Editing a nanobody against a DUF1871 protein

The starting design is a 119-residue nanobody (VHH) that sits against a DUF1871 domain-containing protein from Sphingomonadaceae, using all three CDR loops and part of its framework.

The target sequence, which may be one domain of the protein: MSEDTSLQMVRIVLHWAWDPIGVRGVEEAADEYDMYAPQVLKMLKANTPAEQIAGYLTSVVRDRMELPVQPDRDNDVSRMLQQLIVTSQ

The starting nanobody: DVQLVESGGGLVQAGGSLRLSCAASGFTFSDHIMYWGRQAPGKGREWVSGIVPNGNTTYYADSVKGRFTISRDNAKNTLYLQMNNLKPEDTALYYCARLISGEYPGMYWGQGTQVTVSS

Folding the sequences together gives this model.
């Protein structure tokens, strides 16, 4: 799987599954989380444990967005990312 | 400097209406998705509504659908929230917000305006 394809898959998961702001399905907002995708992909390529990827996502919600954390969502999204990127070959 | 200043909050009886305003400065308002959020006493902040740059697409949290209407006037750099059929559970500090991109991306929140709905 090319790096560009993997990055696009991360962007899709962040918009549709993670979505801490609630912009899911709004075409003009599809890129609202794109600045976080490169770091997530870097962690996936480094075989970072799902718990640490979830910790990063939670830190964005808490520290950058200043919204209440939802650890169960962030854990589920992290496992989804690992399954999709690893299985997309 | 980015500034977001909310106004129009107040005390209102249940079933009543209020219109909130958010004056924006320090950025090109018409290029950005704008959001409303709120924080009730003793609870975490939650998003309420969003509006795309040209104003043609709006979206809402389930708890406010059909009662609240977000709008924007790009010529006045102003965001609005029309709140109808207010309920005591709508009591909160209401904030407008936008995402900040660049080196330190995150959400920028205004100072907020208090809405209090009495039964």
């Amino acid at each position: 799987m090319s790096e560009d394809t993997s990055l696009q898959m991360v962007r899709i998961v962040l918009h549709w599954a993670w979505d801490p702001i609630g912009v899911r399905g709004v075409e003009e907002a599809a890129d609202e989380y794109d600045m976080y995708a490169p770091q997530v992909l870097k962690m996936l390529k480094a075989n970072t444990p799902a718990e640490q990827i979830a910790g990063y996502l939670t830190s964005v919600v808490r520290d950058r967005m200043e919204l209440p954390v939802q650890p169960d969502r962030d854990n589920d999204v992290s496992r989804m990312l690992q399954q999709l990127i690893v299985t997309s070959q | 400097d980015v500034q977001l200043v909310e106004s129009g909050g107040g005390l209102v009886q249940a079933g009543g209406s209020l219109r909130l305003s958010c004056a924006a400065s320090g950025f090109t308002f018409s290029d950005h998705i704008m959001y409303w959020g709120r924080q009730a006493p003793g609870k975490g902040r939650e998003w309420v509504s969003g509006i795309v740059p040209n104003g043609n697409t709006t979206y809402y949290a389930d708890s406010v659908k059909g009662r609240f209407t977000i709008s924007r006037d790009n010529a006045k750099n102003t965001l609005y929230l029309q709140m109808n059929n207010l309920k005591p559970e709508d009591t909160a500090l209401y904030y407008c917000a936008r995402l900040i991109s660049g080196e330190y991306p995150g959400m920028y929140w205004g100072q907020g305006t208090q809405v209090t709905v009495s039964s």

Residues are numbered sequentially along each chain, not by an antibody scheme. The binder's Y35, W47 and Y59 cover a hydrophobic target loop bearing I21, V23 and V26, while its I33 and V52 meet target E28, A29 and E32. In CDR3, L99 rests on target I21 and E32, and P105 on target M35 and Y36. Binder M107 and W109 lie along target R64 to L67 and hydrogen-bond to that stretch's backbone.

All structures and effects on binding here are computed predictions, not measurements. Each variant is compared with the parent, the best design so far.

What happens when the binder takes I33Q and M107Q together? The pair is predicted to be severely damaging. In the parent, I33 lies against target A29 and E32, while M107 contacts target I21 and M65 and makes a backbone hydrogen bond with target R64. The variant has no reliable placement. Polar glutamines may be poor substitutes for this hydrophobic packing, but neither edit can be blamed alone.

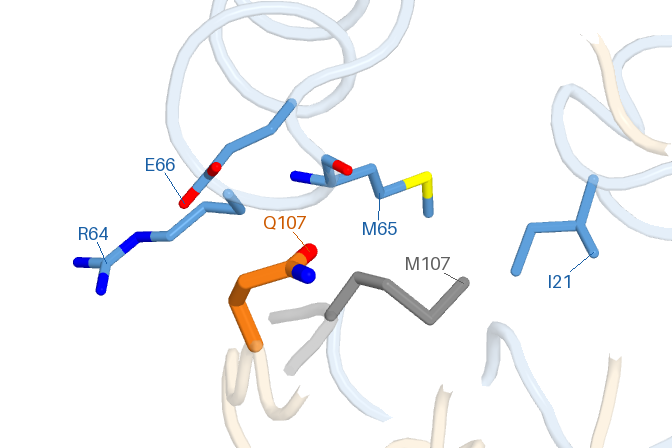
M107Q laid onto the parent's pose near target I21, R64, M65 and E66, with the old side chain gray, the new one orange and target residues blue. Throughout, dashed lines are the polar contacts of just the one model drawn; the description keeps to bonds found in a majority of the models.

How do L99N and Y104Q, both in CDR3, fare? They are predicted to be advantageous, and this variant becomes the parent. L99 simply leans on target I21 and E32, whereas N99 leaves I21 and hydrogen-bonds to both the side chain and backbone of E32. Position 104 only grazes target R64 before and after, although binder P105 gains contact with that arginine. An amide suits an acidic neighbor better than leucine does, which makes N99 the likelier contributor, but the edits are not tested separately.

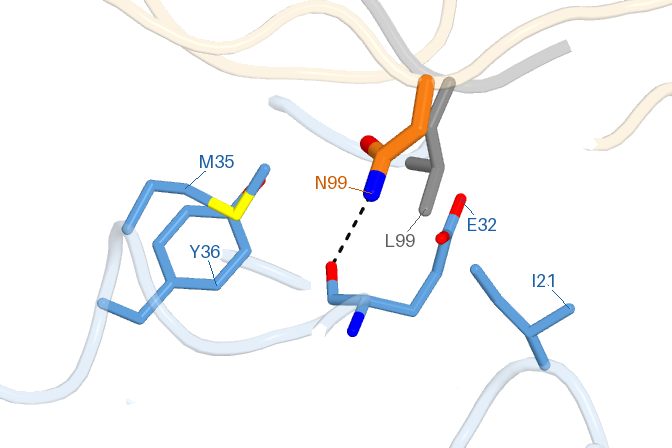
L99N beside target I21, E32, M35 and Y36.

What does P105G do in CDR3? It is predicted to be tolerated, with no real change, so the parent stays. Glycine gives up most of proline's packing on target M35 and Y36, along with its contacts to target R64. Meanwhile, the backbones of binder Q104 and G106 gain hydrogen bonds to target R64 and Y36 respectively, which may compensate.

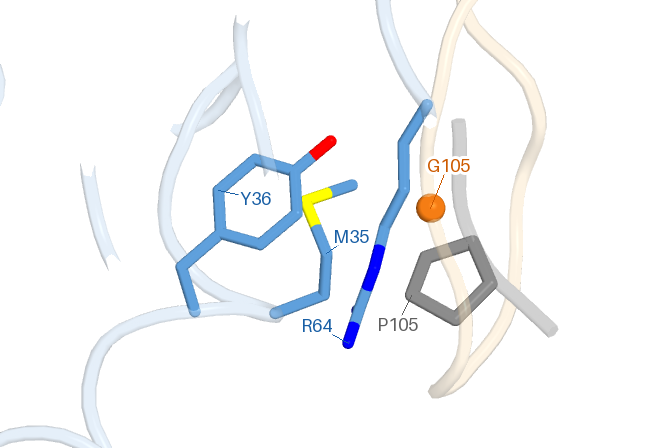
P105G with target M35, Y36 and R64.

What about Y35H in CDR1 combined with N99R? This variant is predicted to be damaging and is dropped. The parent's Y35 covers target I21 and V23 and hydrogen-bonds to target E32, while histidine only skims the first two. R99 forms salt bridges with target D31 and E32, but the bond to E32's backbone goes, and binder P105 loses its hold on target R64. The added charge pairing apparently does not repay these losses.

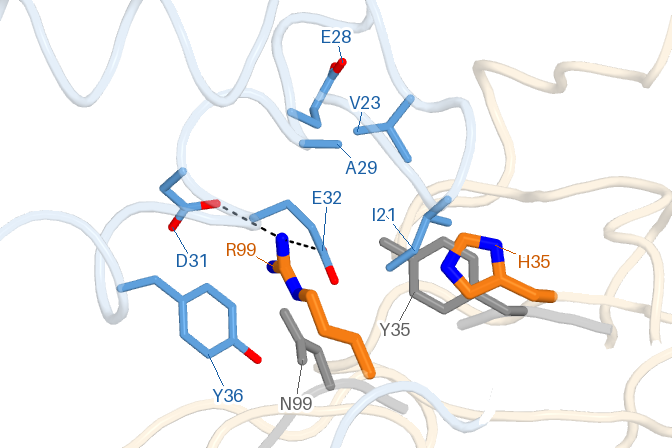
Y35H and N99R among target residues including I21, V23, D31 and E32.

How does Y59M in CDR2 compare? It is predicted to be advantageous and is carried forward. Both side chains rest on target V23 and V26, so the contacts alone do not explain the gain. A flexible, nonpolar methionine may fit the valines more closely than a rigid ring.

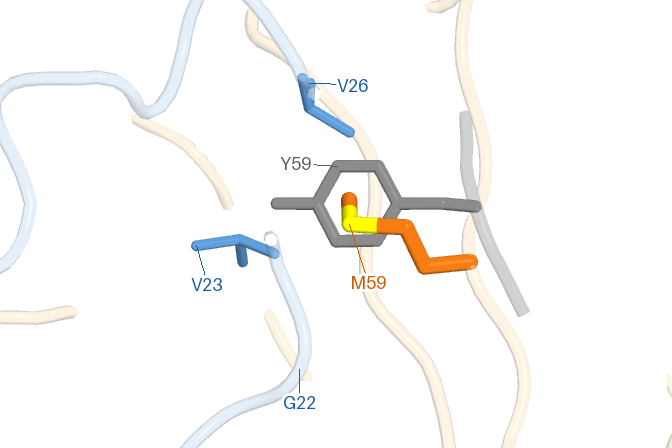
Y59M next to target G22, V23 and V26.

What follows from pairing V52A with G106L? The two are predicted to be strongly damaging. In the parent, V52 in CDR2 sits against target E28, and G106 in CDR3 lightly brushes target Y36 and R64. No dependable pose emerges for the variant, so lost packing at one site and crowding at the other both remain possible causes.

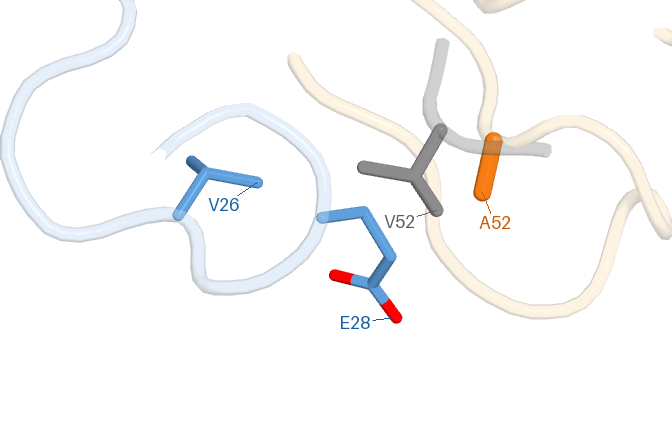
V52A near target V26 and E28.

And G106V on its own? This edit is predicted to be very damaging. Valine presses on target R64, which glycine hardly reaches, but binder N99 loses its bond to the backbone of target E32. A side chain here may shift CDR3 or prevent a backbone shape that glycine adopts easily.

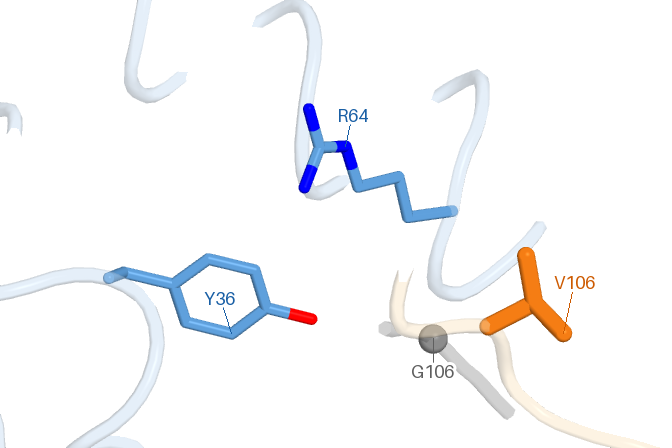
G106V with target Y36 and R64.

What is the effect of Y35F? It is predicted to be severely damaging, and the variant cannot be placed with confidence. Phenylalanine keeps the ring that covers target I21 and V23 in the parent but lacks the hydroxyl that bonds to target E32, suggesting that this bond matters. The earlier histidine variant also loses it, though its R99 may soften the cost.

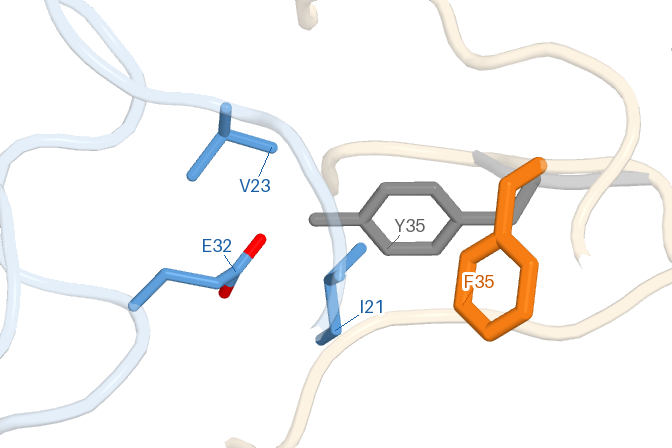
Y35F laid onto the parent's pose beside target I21, V23 and E32.

How does the design respond to I100M in CDR3? The edit is predicted to be tolerated, making little difference, and is not kept. Either residue makes only glancing contact with target M35, so this hydrophobic swap probably has little to act on.

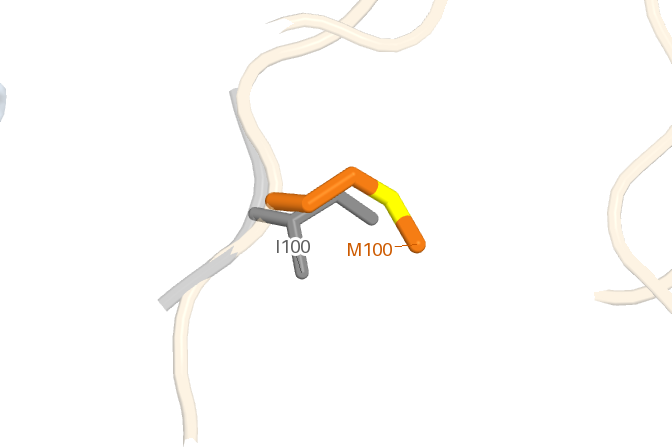
I100M, with no target residue close enough to be drawn.

What comes of Q104R? It too is predicted to be tolerated, and the parent is unchanged. In the current parent, Q104 hydrogen-bonds to target R64, whereas arginine merely brushes it. That bond therefore seems to contribute little.

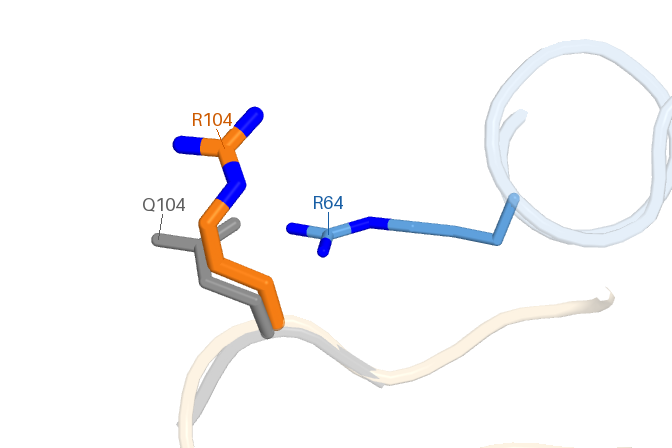
Q104R beside target R64.

Where does P105N leave the design? It is predicted to be highly damaging. Asparagine retains proline's packing on target M35 and Y36 and the backbone hydrogen bond to target R64, so the contacts offer no explanation. Since glycine is tolerated, the cost may come from partly burying a polar amide more than from losing the proline ring.

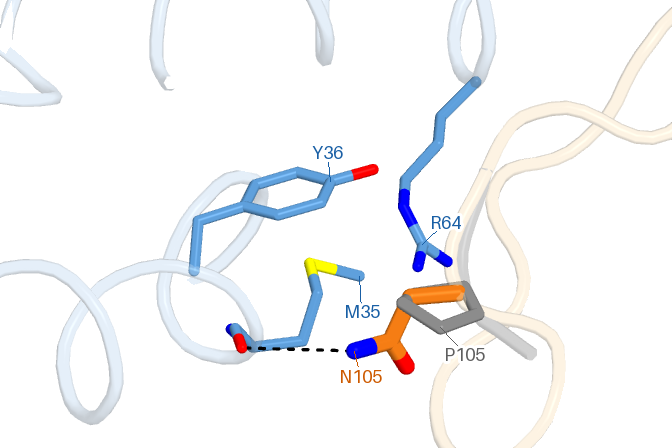
P105N with target M35, Y36 and R64.

What if CDR2 takes V52Y and P53A? Together they are predicted to be strongly damaging. The parent's V52 rests on target E28 and P53 just reaches it, but the variant finds no convincing pose. Tyrosine could be too bulky, or removing proline could reshape the loop.

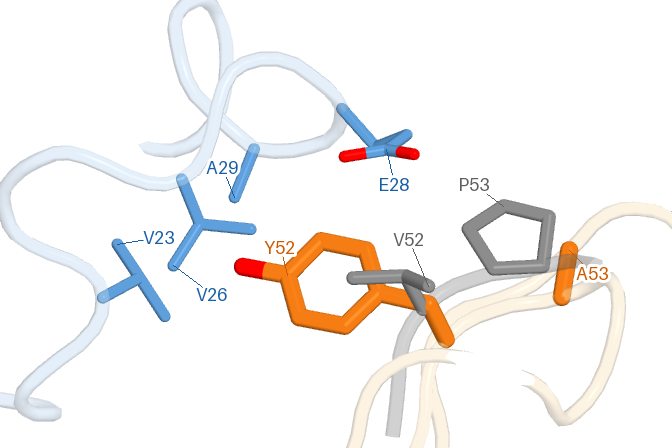
V52Y and P53A near target V23, V26, E28 and A29.

How does G106E turn out? The edit is predicted to be very damaging. Glutamate lies against target R64 without forming a salt bridge. Binder I100 gains contacts with target E32 and M35, and the backbone of binder P105 bonds to target Y36, yet N99 again loses its bond to the target's E32 backbone. As with valine, the loop seems to settle into a less favorable arrangement.

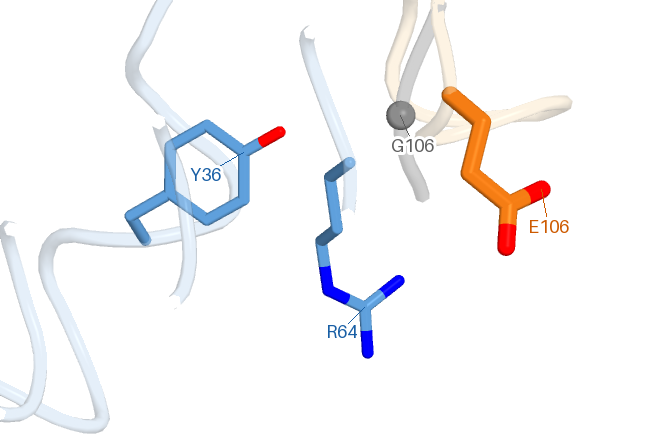
G106E beside target Y36 and R64.

What happens when I100V accompanies G106E? This combination is also predicted to be heavily damaging. E106 again lies on target R64, while V100 loses even isoleucine's faint contact with target M35. A new hydrogen bond from binder T57 to target E28 brings no rescue. Given its effect alone, G106E is probably enough to account for the result.

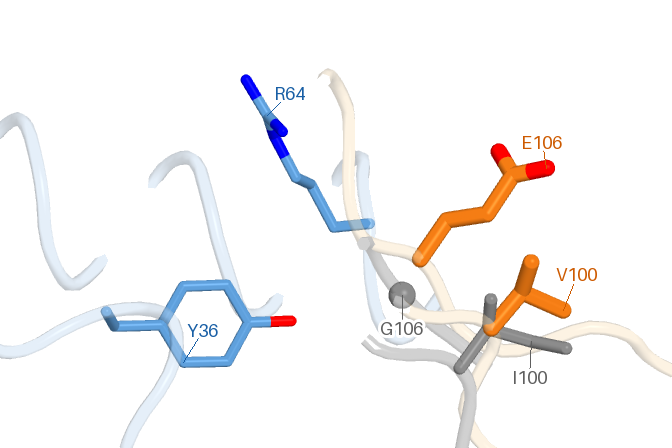
G106E and I100V with target Y36 and R64.

What does M107L do in CDR3? It is predicted to be advantageous, giving a new parent. By this stage M107 contacts target M65 but no longer packs against target I21. Leucine reaches both and preserves the backbone pairing with target R64, while binder G106 gains a backbone hydrogen bond to target Y36. The branched side chain may fill this hydrophobic spot better and help seat the loop.

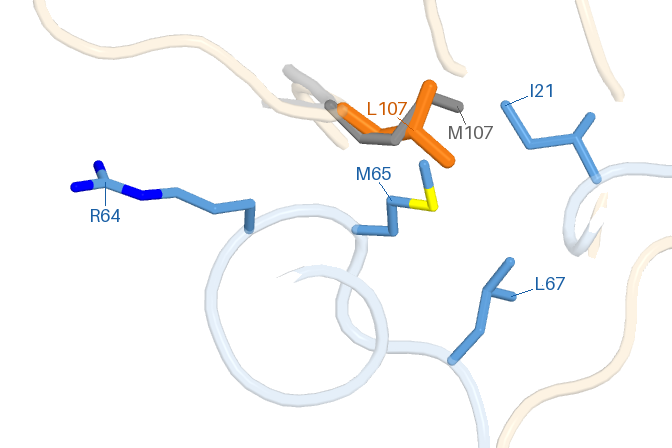
M107L among target I21, R64, M65 and L67.

What is the result of P105E? The edit is predicted to be highly damaging, and the parent stands. Proline nestles against target M35 and Y36, whereas glutamate only skims them and target R64. Binder I100 gains contacts with target E32 and M35, but binder N99 loses its bond to the E32 backbone. Taken with the asparagine variant, this suggests that the largely nonpolar patch is a poor home for a polar or charged side chain.

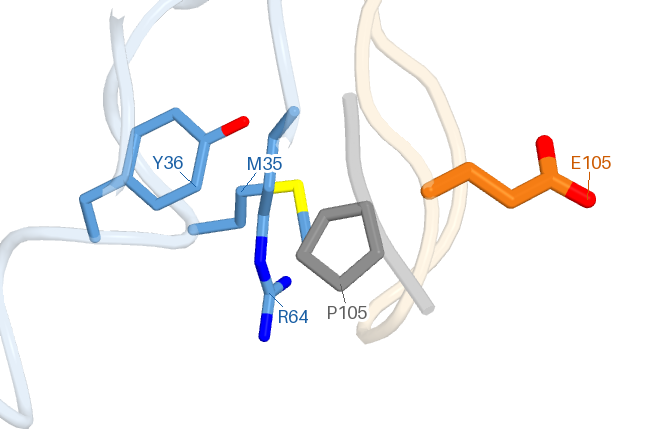
P105E beside target M35, Y36 and R64.

How do I33P and I100D fare together? They are predicted to be severely damaging and are not kept. The parent's I33 in CDR1 lies on target A29, and I100 grazes target M35, but the variant has no trustworthy pose. Proline may distort the backbone, and aspartate may be unwelcome near target E32, though their effects cannot be separated.

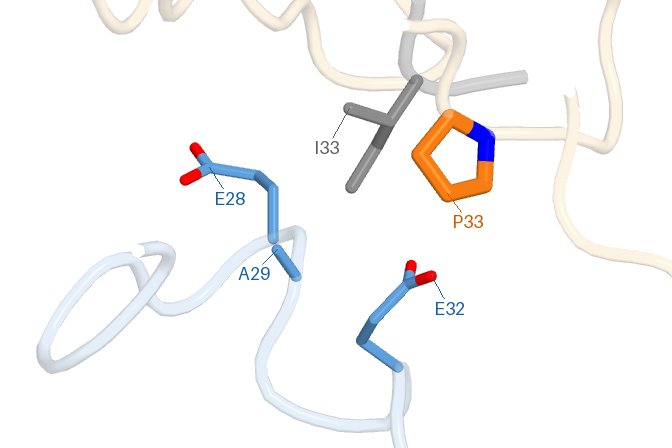
I33P near target E28, A29 and E32.

Which design comes out best overall? It is the one carrying Y59M, L99N, Y104Q and M107L. Together these edits are predicted to be strongly advantageous over the start, and the interface is modelled with confidence.

The final nanobody: DVQLVESGGGLVQAGGSLRLSCAASGFTFSDHIMYWGRQAPGKGREWVSGIVPNGNTTMYADSVKGRFTISRDNAKNTLYLQMNNLKPEDTALYYCARNISGEQPGLYWGQGTQVTVSS

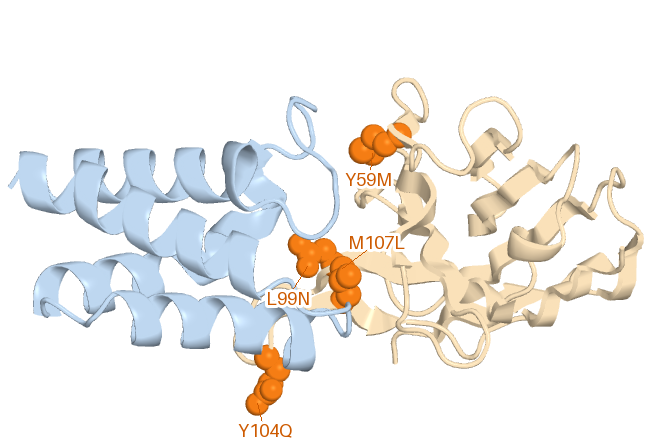
The whole final complex, with the target pale blue, the binder pale orange and the side chains that differ from the start as orange spheres.

What does this target want from a binder? The predictions favor nonpolar cover for target I21, V23, V26 and M65, supplied by the rings of binder Y35 and W47, methionine at 59 and leucine at 107. At target E32 they favor neutral hydrogen-bond donors, namely the hydroxyl of binder Y35 and the amide of N99. Along target R64 to L67, binder L107 and W109 hydrogen-bond to the backbone, and the framework's R45 forms a salt bridge with target E66 in the final design.

In CDR3, the predictions favor proline or glycine at 105 and glycine at 106, and leave some room for methionine at 100 and arginine at 104. They disfavor removing the Y35 hydroxyl, putting asparagine or glutamate at 105, and every side chain tried at 106. Binder I33 and V52 look safest left alone, although they are only ever changed alongside another edit. No variant that adds a charge is predicted to be advantageous, even with an opposite charge nearby on the target.